The target is an endonuclease domain-containing protein from Cyanophyceae, and the sequence shown may be a single domain of it. Its binding site spans helices, strands and loops, mixing hydrophobic patches with charged side chains.

Target sequence: MVARCNNSNFYLPYNSQLISIAKQMQQNPTTAEKKLWQECLRHFPLRILRQRPIDNFIVDFYCASLKLVIEIDGDSHFTQQCQDYDEERTRILEGYGITLVRFTNVDVLQNIEGVCQELEGWIPPTPLKKGGF

Starting minibinder, 93 residues: QSELEQKYEQALERLIEAYLQLRKLIENGSPENDEDYRQMLKKMLEVFNAIILLIRKMKENGIDEELIRAVEILKEKLWEMIEKYAERMRDSQ

The predicted pose of the binder on its target:
Amino acid sequence: MVARCNNSNFYLPYNSQLISIAKQMQQNPTTAEKKLWQECLRHFPLRILRQRPIDNFIVDFYCASLKLVIEIDGDSHFTQQCQDYDEERTRILEGYGITLVRFTNVDVLQNIEGVCQELEGWIPPTPLKKGGF
Amino acid sequence: QSELEQKYEQALERLIEAYLQLRKLIENGSPENDEDYRQMLKKMLEVFNAIILLIRKMKENGIDEELIRAVEILKEKLWEMIEKYAERMRDSQ
């Protein structure tokens, strides 16, 4: 049990070529990415990074303290041609200790409250502080 | 030709098709808004990721260097397209 929660500061590798593209994506979010950020993730009690390079991938949202990647799935036409590689991408990310949670554009745009409730379920209970609630 | 090499050749063919479809979409139309522009960039990165993973798997399985080099050339072409496309996004801001 303890090994899963060691909170290490170990470095996740990334392809530095992705940095400029990730910055562009961060500055120009899709409608669903903007909605998820503005209505849910920016208020998350843990730090969420947007468009984070990890390995050779740019992930939509990353919570380092939970090792949680949150993604909004894109166009299924190209996903069908790349389906086997998407499974391998997931396996690589999980190999870094990452949990991957995915939503569709429709989930985010039409059911943001349900999406946010599911994401809040990943937040561990916080120990009570002296003198506080 | 081995069964594994044939599998990877077929994978390369599918990724070339995806690249050509992306190029055609970019050549035949401009995105009308920032959303369409951003969605196209995301699609190009999905194909780019698939190409990188194909190269990784081919190297792990000792696939012929000539075939790996063909996939690396495709990677270079797609990356060029991604960079040009991202510059247009930046310039439109």
């Amino acid at each position: 049990m303890v090994a899963r929660c060691n909170n290490s500061n170990f470095y996740l590798p990334y392809n530095s070529q992705l940095i400029s593209i990730a910055k562009q994506m961060q500055q120009n979010p899709t409608t669903a990415e903007k909605k998820l950020w503005q209505e849910c993730l920016r208020h998350f009690p843990l730090r969420i990074l947007r468009q984070r390079p990890i390995d050779n991938f740019i992930v939509d949202f990353y919570c380092a303290s939970l090792k949680l990647v949150i993604e909004i799935d894109g166009d299924s036409h190209f996903t069908q041609q790349c389906q086997d590689y998407d499974e391998e991408r997931t396996r690589i990310l999980e190999g870094y200790g990452i949990t991957l949670v995915r939503f569709t554009n429709v989930d985010v745009l039409q059911n943001i409250e349900g999406v946010c409730q599911e994401l809040e379920g990943w937040i561990p209970p916080t120990p009570l502080k002296k003198g506080g609630f | 030709q081995s069964e594994l090499e044939q599998k990877y050749e077929q994978a390369l063919e599918r990724l070339i098709e995806a690249y050509l479809q992306l190029r055609k979409l970019i050549e035949n139309g401009s995105p009308e808004n920032d959303e369409d522009y951003r969605q196209m960039l995301k699609k190009m990165l999905e194909v780019f990721n698939a190409i990188i993973l194909l190269i990784r798997k081919m190297k792990e399985n000792g696939i012929d260097e000539e075939l790996i080099r063909a996939v690396e050339i495709l990677k270079e072409k797609l990356w060029e397209m991604i960079e040009k496309y991202a510059e247009r996004m930046r310039d439109s801001q």

At the start, binder helix 1 lies against target Phe78, helix 2 runs along most of the site, and helix 3 meets the region around target Ile21. All structures and changes in binding described here come from computer prediction, with no laboratory measurement. Each variant is made from, and compared with, the template, meaning the best design so far. Residues belong to the binder unless marked as the target's.

What does p.Glu46Asn do in helix 2? The prediction is essentially unchanged, and the starting design remains the template. Glu46 only grazes target Phe78, Thr79 and Cys82, and the shorter, neutral Asn46 grazes just the cysteine, so there seems little to lose.

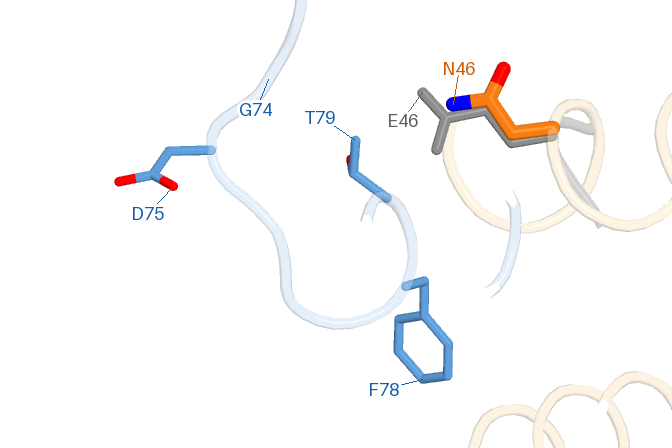
p.Glu46Asn, with the old side chain in gray, the new one in orange, and target Gly74, Asp75, Phe78 and Thr79 in blue. Throughout, dashed lines are the polar contacts of just the one model drawn; a bond that most other predictions lack is treated as absent in the text.

How does p.Gln21Thr + p.Glu35Tyr + p.Asn49Glu fare? It ranks about level and is not kept. In helix 1, Thr21 still rests against target Phe78. In helix 2, Tyr35 gives up glutamate's hydrogen bonds to target Thr31, while Glu49 stays against target Phe57 and adds a salt bridge to target Arg89. Gain and loss may cancel.

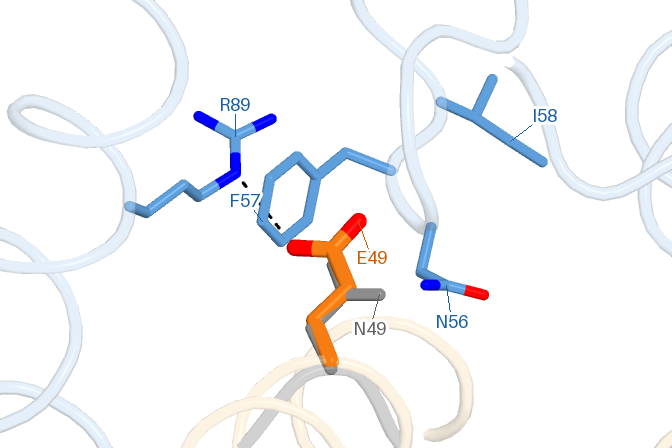
p.Asn49Glu beside target Asn56, Phe57, Ile58 and Arg89.

What follows from p.Arg14Lys + p.Arg38Glu + p.Arg90Lys, one mutation in each helix? The variant comes out behind in the prediction and is dropped. Arg38, in helix 2, forms a salt bridge with target Glu33 and a hydrogen bond to the backbone of target Asn28. Glu38 instead brings negative charge near target Glu33 and Asp60. Repulsion is a plausible cause, although Lys14 also settles against target Gln81 and Lys90 draws back from target Gln24.

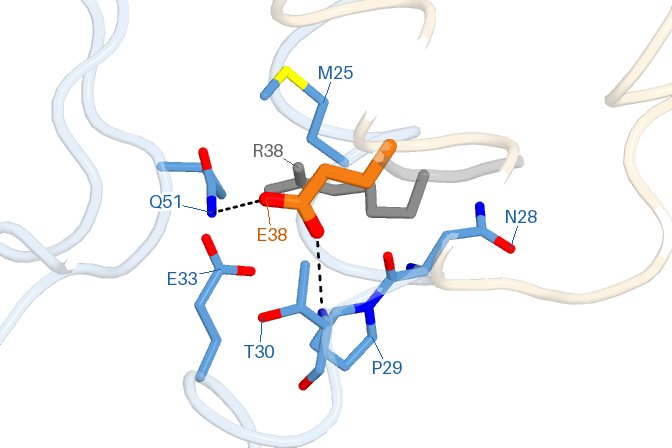
p.Arg38Glu among target Met25, Asn28, Thr30 and Glu33.

Where does p.Leu54Phe + p.Arg56Gly + p.Arg90Leu rank? It roughly ties with the template, which stays. In helix 2, Phe54 meets target Tyr85 as leucine does, and Gly56 forfeits the salt bridge to target Asp55. Leu90 only skims target Gln24, which gains a hydrogen bond from binder Tyr37. The salt bridge appears dispensable in this combination.

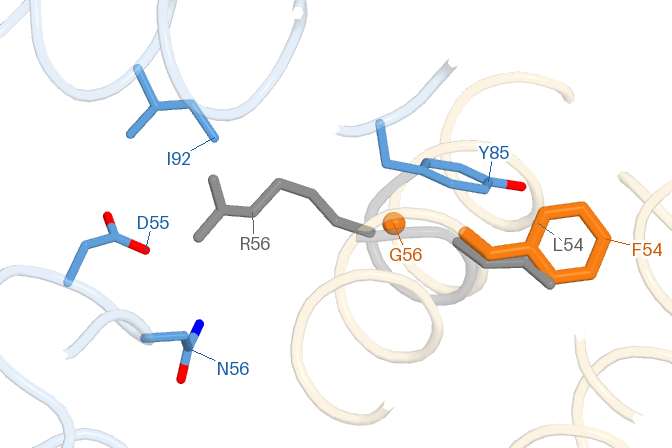
p.Leu54Phe + p.Arg56Gly with target Asp55, Asn56, Tyr85 and Ile92.

What is the effect of p.Glu17Asn in helix 1? The modelled interface holds steady, and the mutation is not retained. Glu17 just brushes target Gln81 and Asn17 makes no lasting contact, as suits a peripheral position.

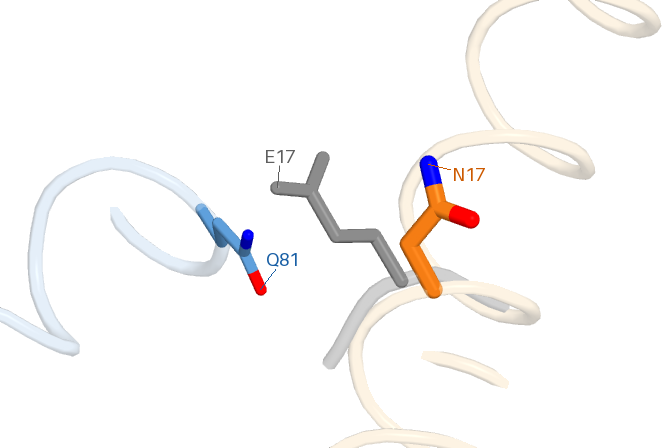
p.Glu17Asn near target Gln81.

What happens with p.Ile52His + p.Leu54Trp + p.Trp79Ser? The variant ranks far lower and is discarded. In the template, Ile52 and Leu54 of helix 2 touch target Asn56 and Tyr85 respectively, while Trp79 of helix 3 covers target Gln17, Leu18 and Ile21. A small, polar serine would probably uncover that largely hydrophobic patch. However, the variant cannot be placed reliably on the target, so its contacts are unknown and no single mutation can be blamed.

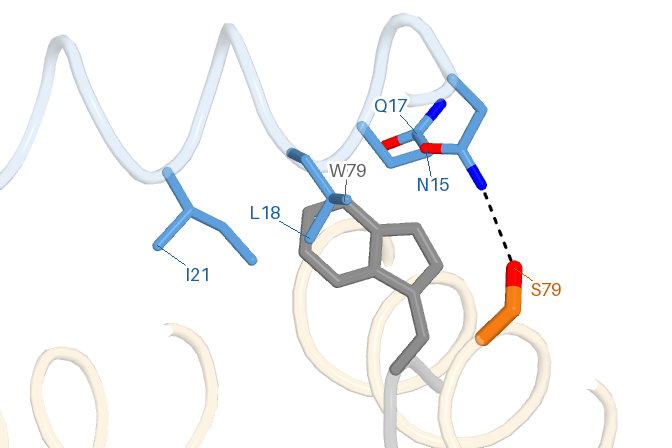
p.Trp79Ser with target Asn15, Gln17, Leu18 and Ile21.

How does the complex respond to p.Leu22Trp + p.Arg38Ala + p.Arg56Thr? The set is predicted to destabilize it, so the template stands. Trp22 preserves the helix 1 contact with target Phe78. Ala38 reaches only target Thr30, losing arginine's salt bridge and hydrogen bond, and Thr56 loses target Asp55. Since the earlier removal of Arg56 is tolerated, position 38 is the likelier cause.

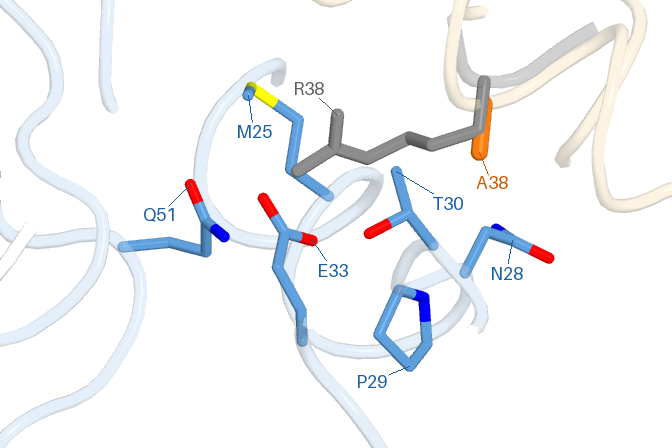
p.Arg38Ala facing target Met25, Asn28, Thr30 and Glu33.

What comes of p.Lys42Arg + p.Glu46Lys + p.Asn49Asp, all in helix 2? The combination is computed to be neutral and is not adopted. Arg42 reproduces lysine's salt bridges to target Glu33 and Asp60 and its hydrogen bond to the backbone of target Ile72. Lys46 pairs with target Asp86, and Asp49 with target Arg89. The added bridges bring no evident benefit, perhaps because charged groups must shed water to pair.

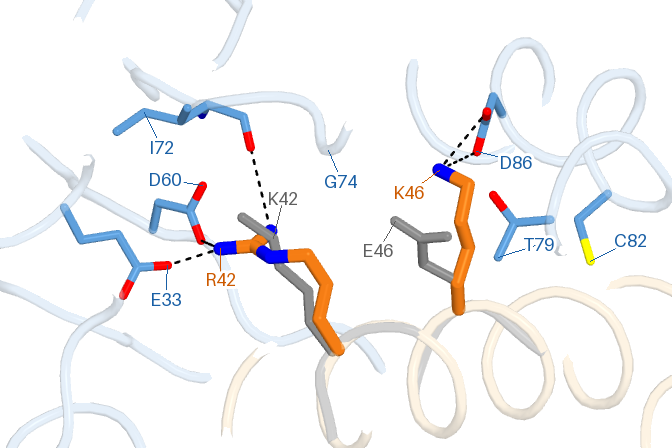
p.Lys42Arg + p.Glu46Lys with target Glu33, Asp60, Ile72 and Asp86.

What does p.Glu46Lys do alone? The ranking hardly moves, and the template is unchanged. Glutamate's faint contacts give way to a faint one with target Asp86. The salt bridge of the previous variant is absent, so it may depend on the accompanying mutations.

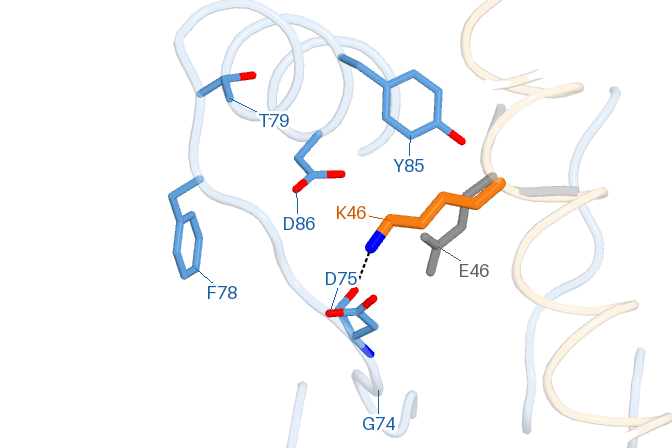
p.Glu46Lys near target Phe78, Thr79, Tyr85 and Asp86.

What results from p.Glu17Ser + p.Arg38Leu + p.Leu41Lys? The modelled interface deteriorates sharply, and the variant is set aside. No dependable arrangement emerges, so only the old contacts offer clues. Glu17 is peripheral, but leucine cannot make the polar bonds of Arg38, and lysine puts a charge where Leu41 of helix 2 meets hydrophobic target Ile21. Either change could be costly.

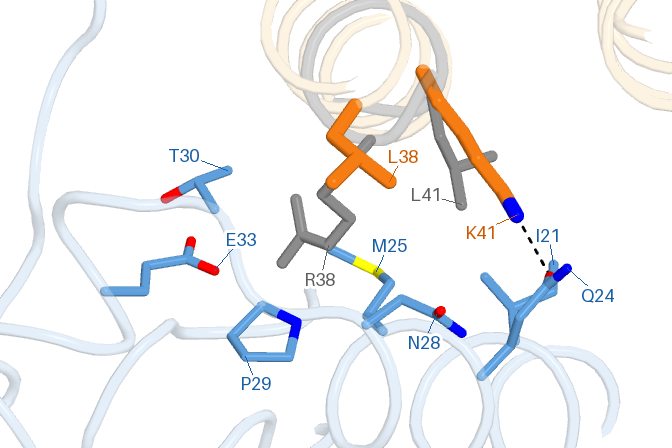
p.Arg38Leu + p.Leu41Lys with target Ile21, Met25, Asn28 and Glu33.

How does p.Ile52Ala + p.Lys57Arg + p.Arg90Asp fare? It comes out ahead in the prediction and becomes the template. In helix 2, the smaller Ala52 still touches target Asn56. Lys57 scarcely reaches target Glu88, whereas Arg57 lies against target Tyr85, though close to the like charge of target Arg91. In helix 3, Asp90 turns a simple contact with target Gln24 into a hydrogen bond, and binder Tyr37 bonds to that glutamine too. Either these bonds or arginine's flat end beside an aromatic ring could help, but the effects are not separated.

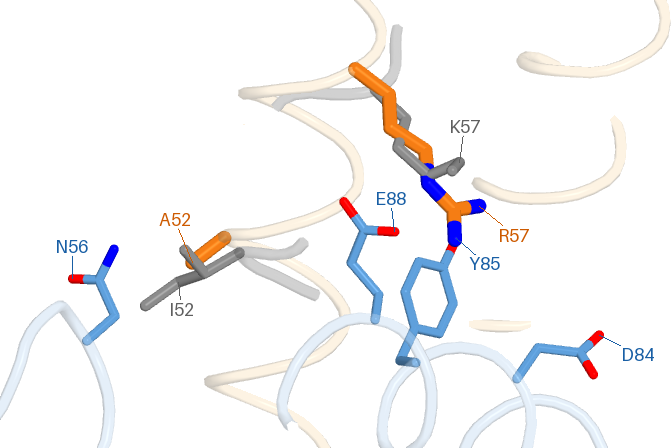
p.Ile52Ala + p.Lys57Arg with target Asn56, Asp84, Tyr85 and Glu88.

What does the charge reversal p.Arg14Glu do in helix 1? It is computed to be unfavorable and is not kept. Both side chains touch and hydrogen-bond to target Gln81, so the local contacts do not explain the result. Binder Leu25 leaves target Phe78, which may reflect a shift of the helix.

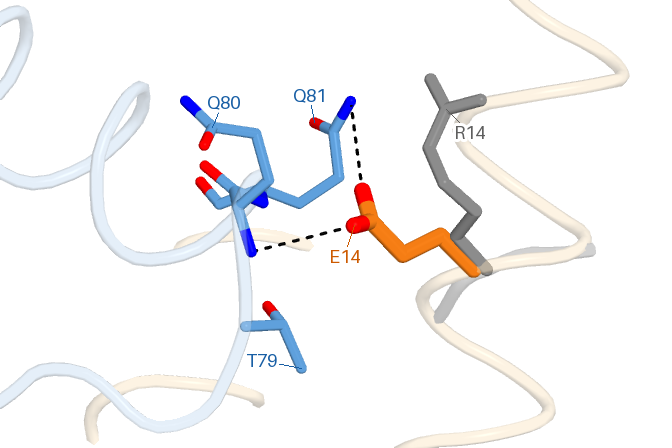
p.Arg14Glu beside target Thr79, Gln80 and Gln81.

Where does p.Gln21Ser + p.Arg56Tyr + p.Ile82Phe land? It ranks far lower, leaving the template in place. Ser21 still touches target Phe78, while Tyr56 trades the salt bridge to target Asp55 for contact with target Ile92. In helix 3, Phe82 spreads beyond target Ile21 onto Ser20 and Gln24. The added bulk may displace the binder, since Leu25 loses target Phe78 and Lys42 loses its bridge to target Glu33.

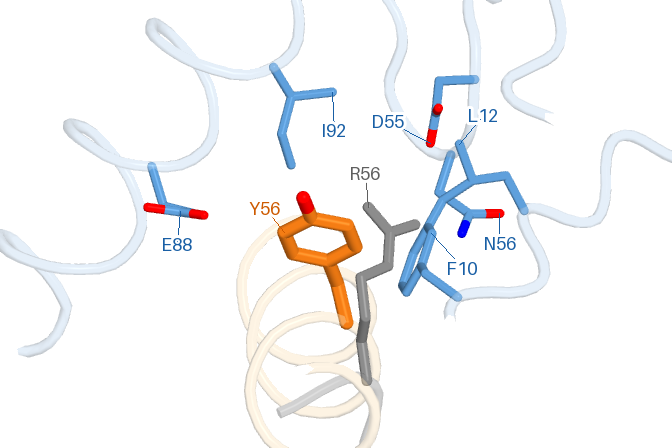
p.Arg56Tyr with target Asp55, Asn56, Glu88 and Ile92.

What happens with p.Arg38Trp alone? The mutation is predicted to destabilize the complex greatly and is rejected. Tryptophan still lies against target Met25 and Asn28, but lacks arginine's hydrogen bonds to their backbones and its salt bridge to target Glu33. This isolates position 38 and suggests that bulk cannot replace its charge and hydrogen bonding.

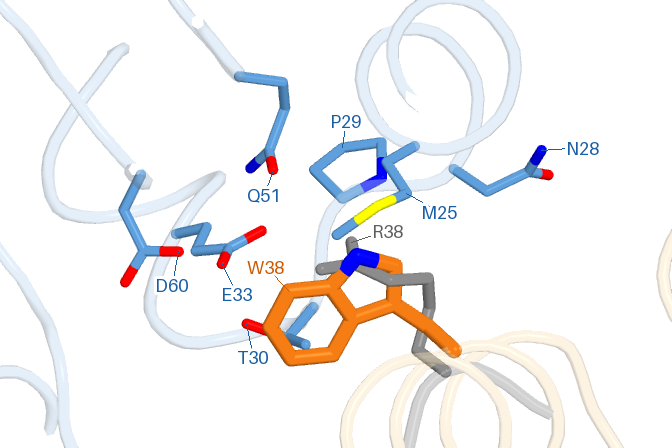
p.Arg38Trp among target Met25, Asn28, Glu33 and Asp60.

What is the effect of p.Ala18Met in helix 1? The modelled interface improves, and this variant becomes the template. Alanine hardly reaches target Phe78 and Thr79, whereas the long, flexible methionine settles against target Phe78, Gln81 and Cys82. It probably fills unused space with nonpolar contact. Elsewhere, Arg57 gains a salt bridge to target Asp84, while Lys42 loses its bridge to target Glu33.

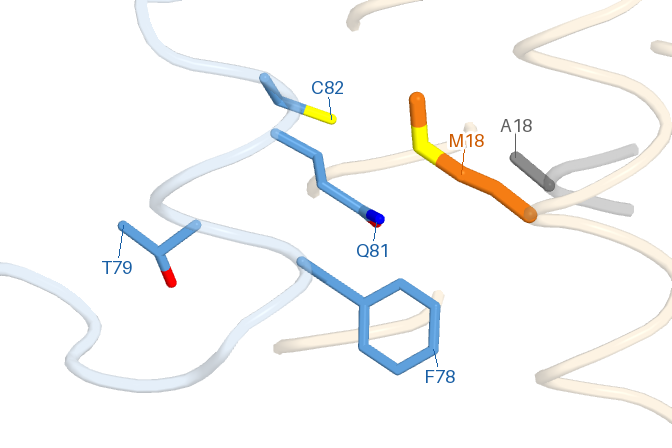
p.Ala18Met with target Phe78, Thr79, Gln81 and Cys82.

How does p.Leu22Met + p.Arg38Asn + p.Leu41Lys compare? It comes out far behind in the prediction and is dropped. Its placement is too uncertain to give contacts. Methionine keeps position 22, next to target Phe78, hydrophobic, but asparagine cannot form the salt bridge to target Glu33, and lysine again replaces the leucine against target Ile21. Lys41 appears only alongside a loss of Arg38, so its own cost is unknown.

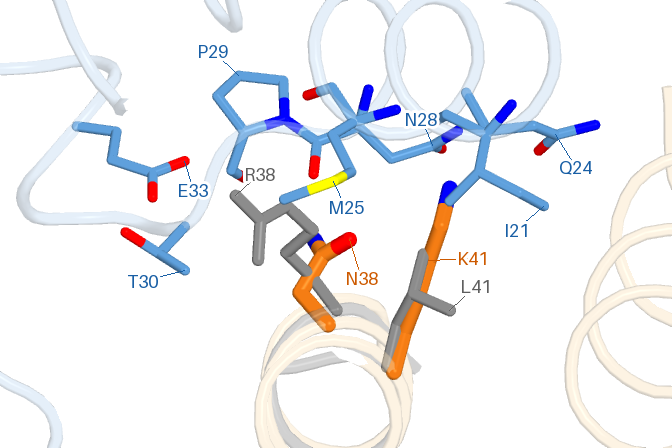
p.Arg38Asn + p.Leu41Lys, laid onto the template's pose, with target Ile21, Met25, Asn28 and Glu33.

What follows from p.Lys42Phe in helix 2? The variant ranks lower, and lysine stays. Lys42 donates a hydrogen bond to the backbone of target Ile72, while Phe42 has no side-chain donor and merely brushes target Gly74 and Thr79. Together with the tolerated arginine, this suggests the position suits a long, positive donor.

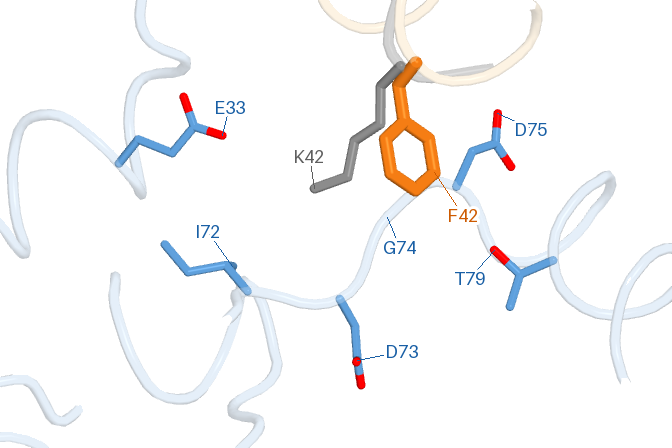
p.Lys42Phe near target Glu33, Ile72, Gly74 and Thr79.

What comes of p.Leu53Ile + p.Asn61Asp + p.Met89Tyr? The set is computed to be favorable, and all three mutations enter the template. In helix 2, Ile53 touches target Phe57, Tyr85, Glu88 and Arg89 just as leucine does, and position 61 has no lasting target contact either way. In helix 3, Tyr89 lightly reaches target Gln24 and Asn28, which methionine does not. Binder Leu15 also gains contact with target Tyr85, but these small differences do not clearly explain the gain.

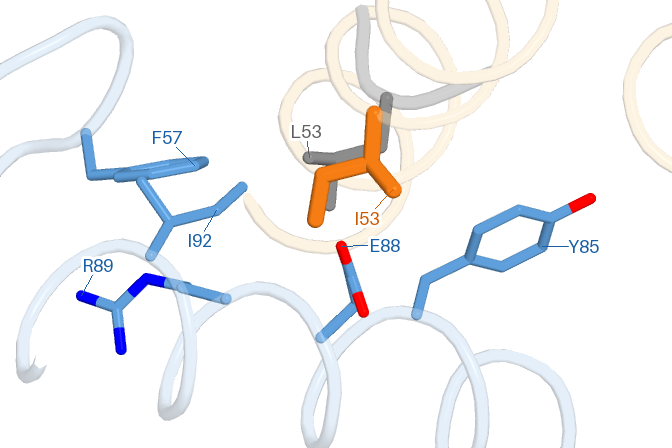
p.Leu53Ile among target Phe57, Tyr85, Glu88, Arg89 and Ile92.

What does p.Arg38Gln + p.Glu46Gln + p.Ala50Asn do in helix 2? The modelled interface deteriorates severely, so the template stands. Gln38 hydrogen-bonds to the backbones of target Met25 and Asn28 but has no charge to pair with target Glu33, which pairs with Lys42 instead. Gln46 gives up the hydrogen bonds that Glu46 now makes to target Thr79. Asn50 puts a larger, polar group where alanine meets target Cys82 and Tyr85. The loss fits the other Arg38 replacements, though all three mutations may contribute.

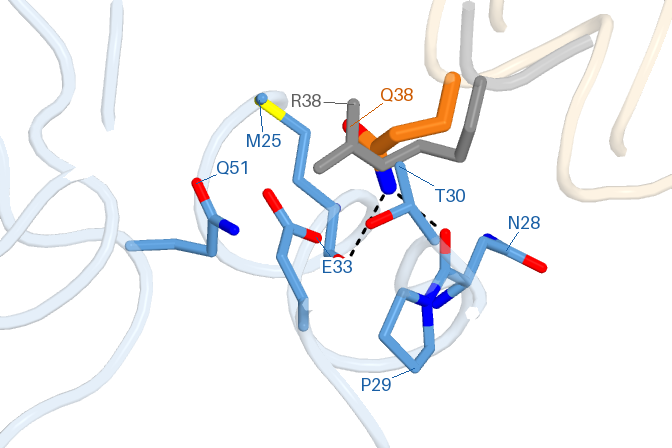
p.Arg38Gln with target Met25, Asn28, Thr30 and Glu33.

The best design overall carries p.Ala18Met + p.Ile52Ala + p.Leu53Ile + p.Lys57Arg + p.Asn61Asp + p.Met89Tyr + p.Arg90Asp. It ranks far higher than the start, and its interface is predicted with confidence.

Final sequence: QSELEQKYEQALERLIEMYLQLRKLIENGSPENDEDYRQMLKKMLEVFNAIAILIRRMKEDGIDEELIRAVEILKEKLWEMIEKYAERYDDSQ

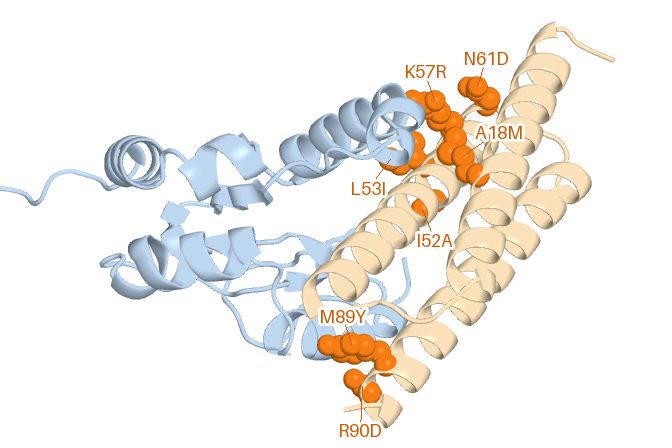
The whole final complex, with the target in pale blue, the binder in pale orange, and side chains that differ from the start as orange spheres.

The predictions favor two long, positive side chains on helix 2. The clearest is Arg38, which pairs with target Glu33 and bonds to the backbone of target Asn28: every variant replacing it ranks lower. Position 42 suits lysine or arginine, able to reach the backbone of target Ile72.

They also favor nonpolar cover for three target patches. Met18, Leu22, Leu25 and Val47 surround target Phe78, with methionine preferred to alanine at 18. Leu15, Ala50, Ile53 and Leu54 meet target Tyr85, joined by Arg57. Leu41, Leu45, Trp79 and Ile82 cover the helix bearing target Leu18, Ile21 and Met25, while Tyr37 and Asp90 hydrogen-bond to target Gln24.

The predictions argue against removing Arg38, against phenylalanine at 42 and against glutamate at 14. Less certainly, since these come only in combinations, they disfavor a charge at 41, a small polar residue at 79 and added aromatic bulk at 56 and 82. Extra salt bridges from positions 46 and 49 bring no computed advantage in the variants tried.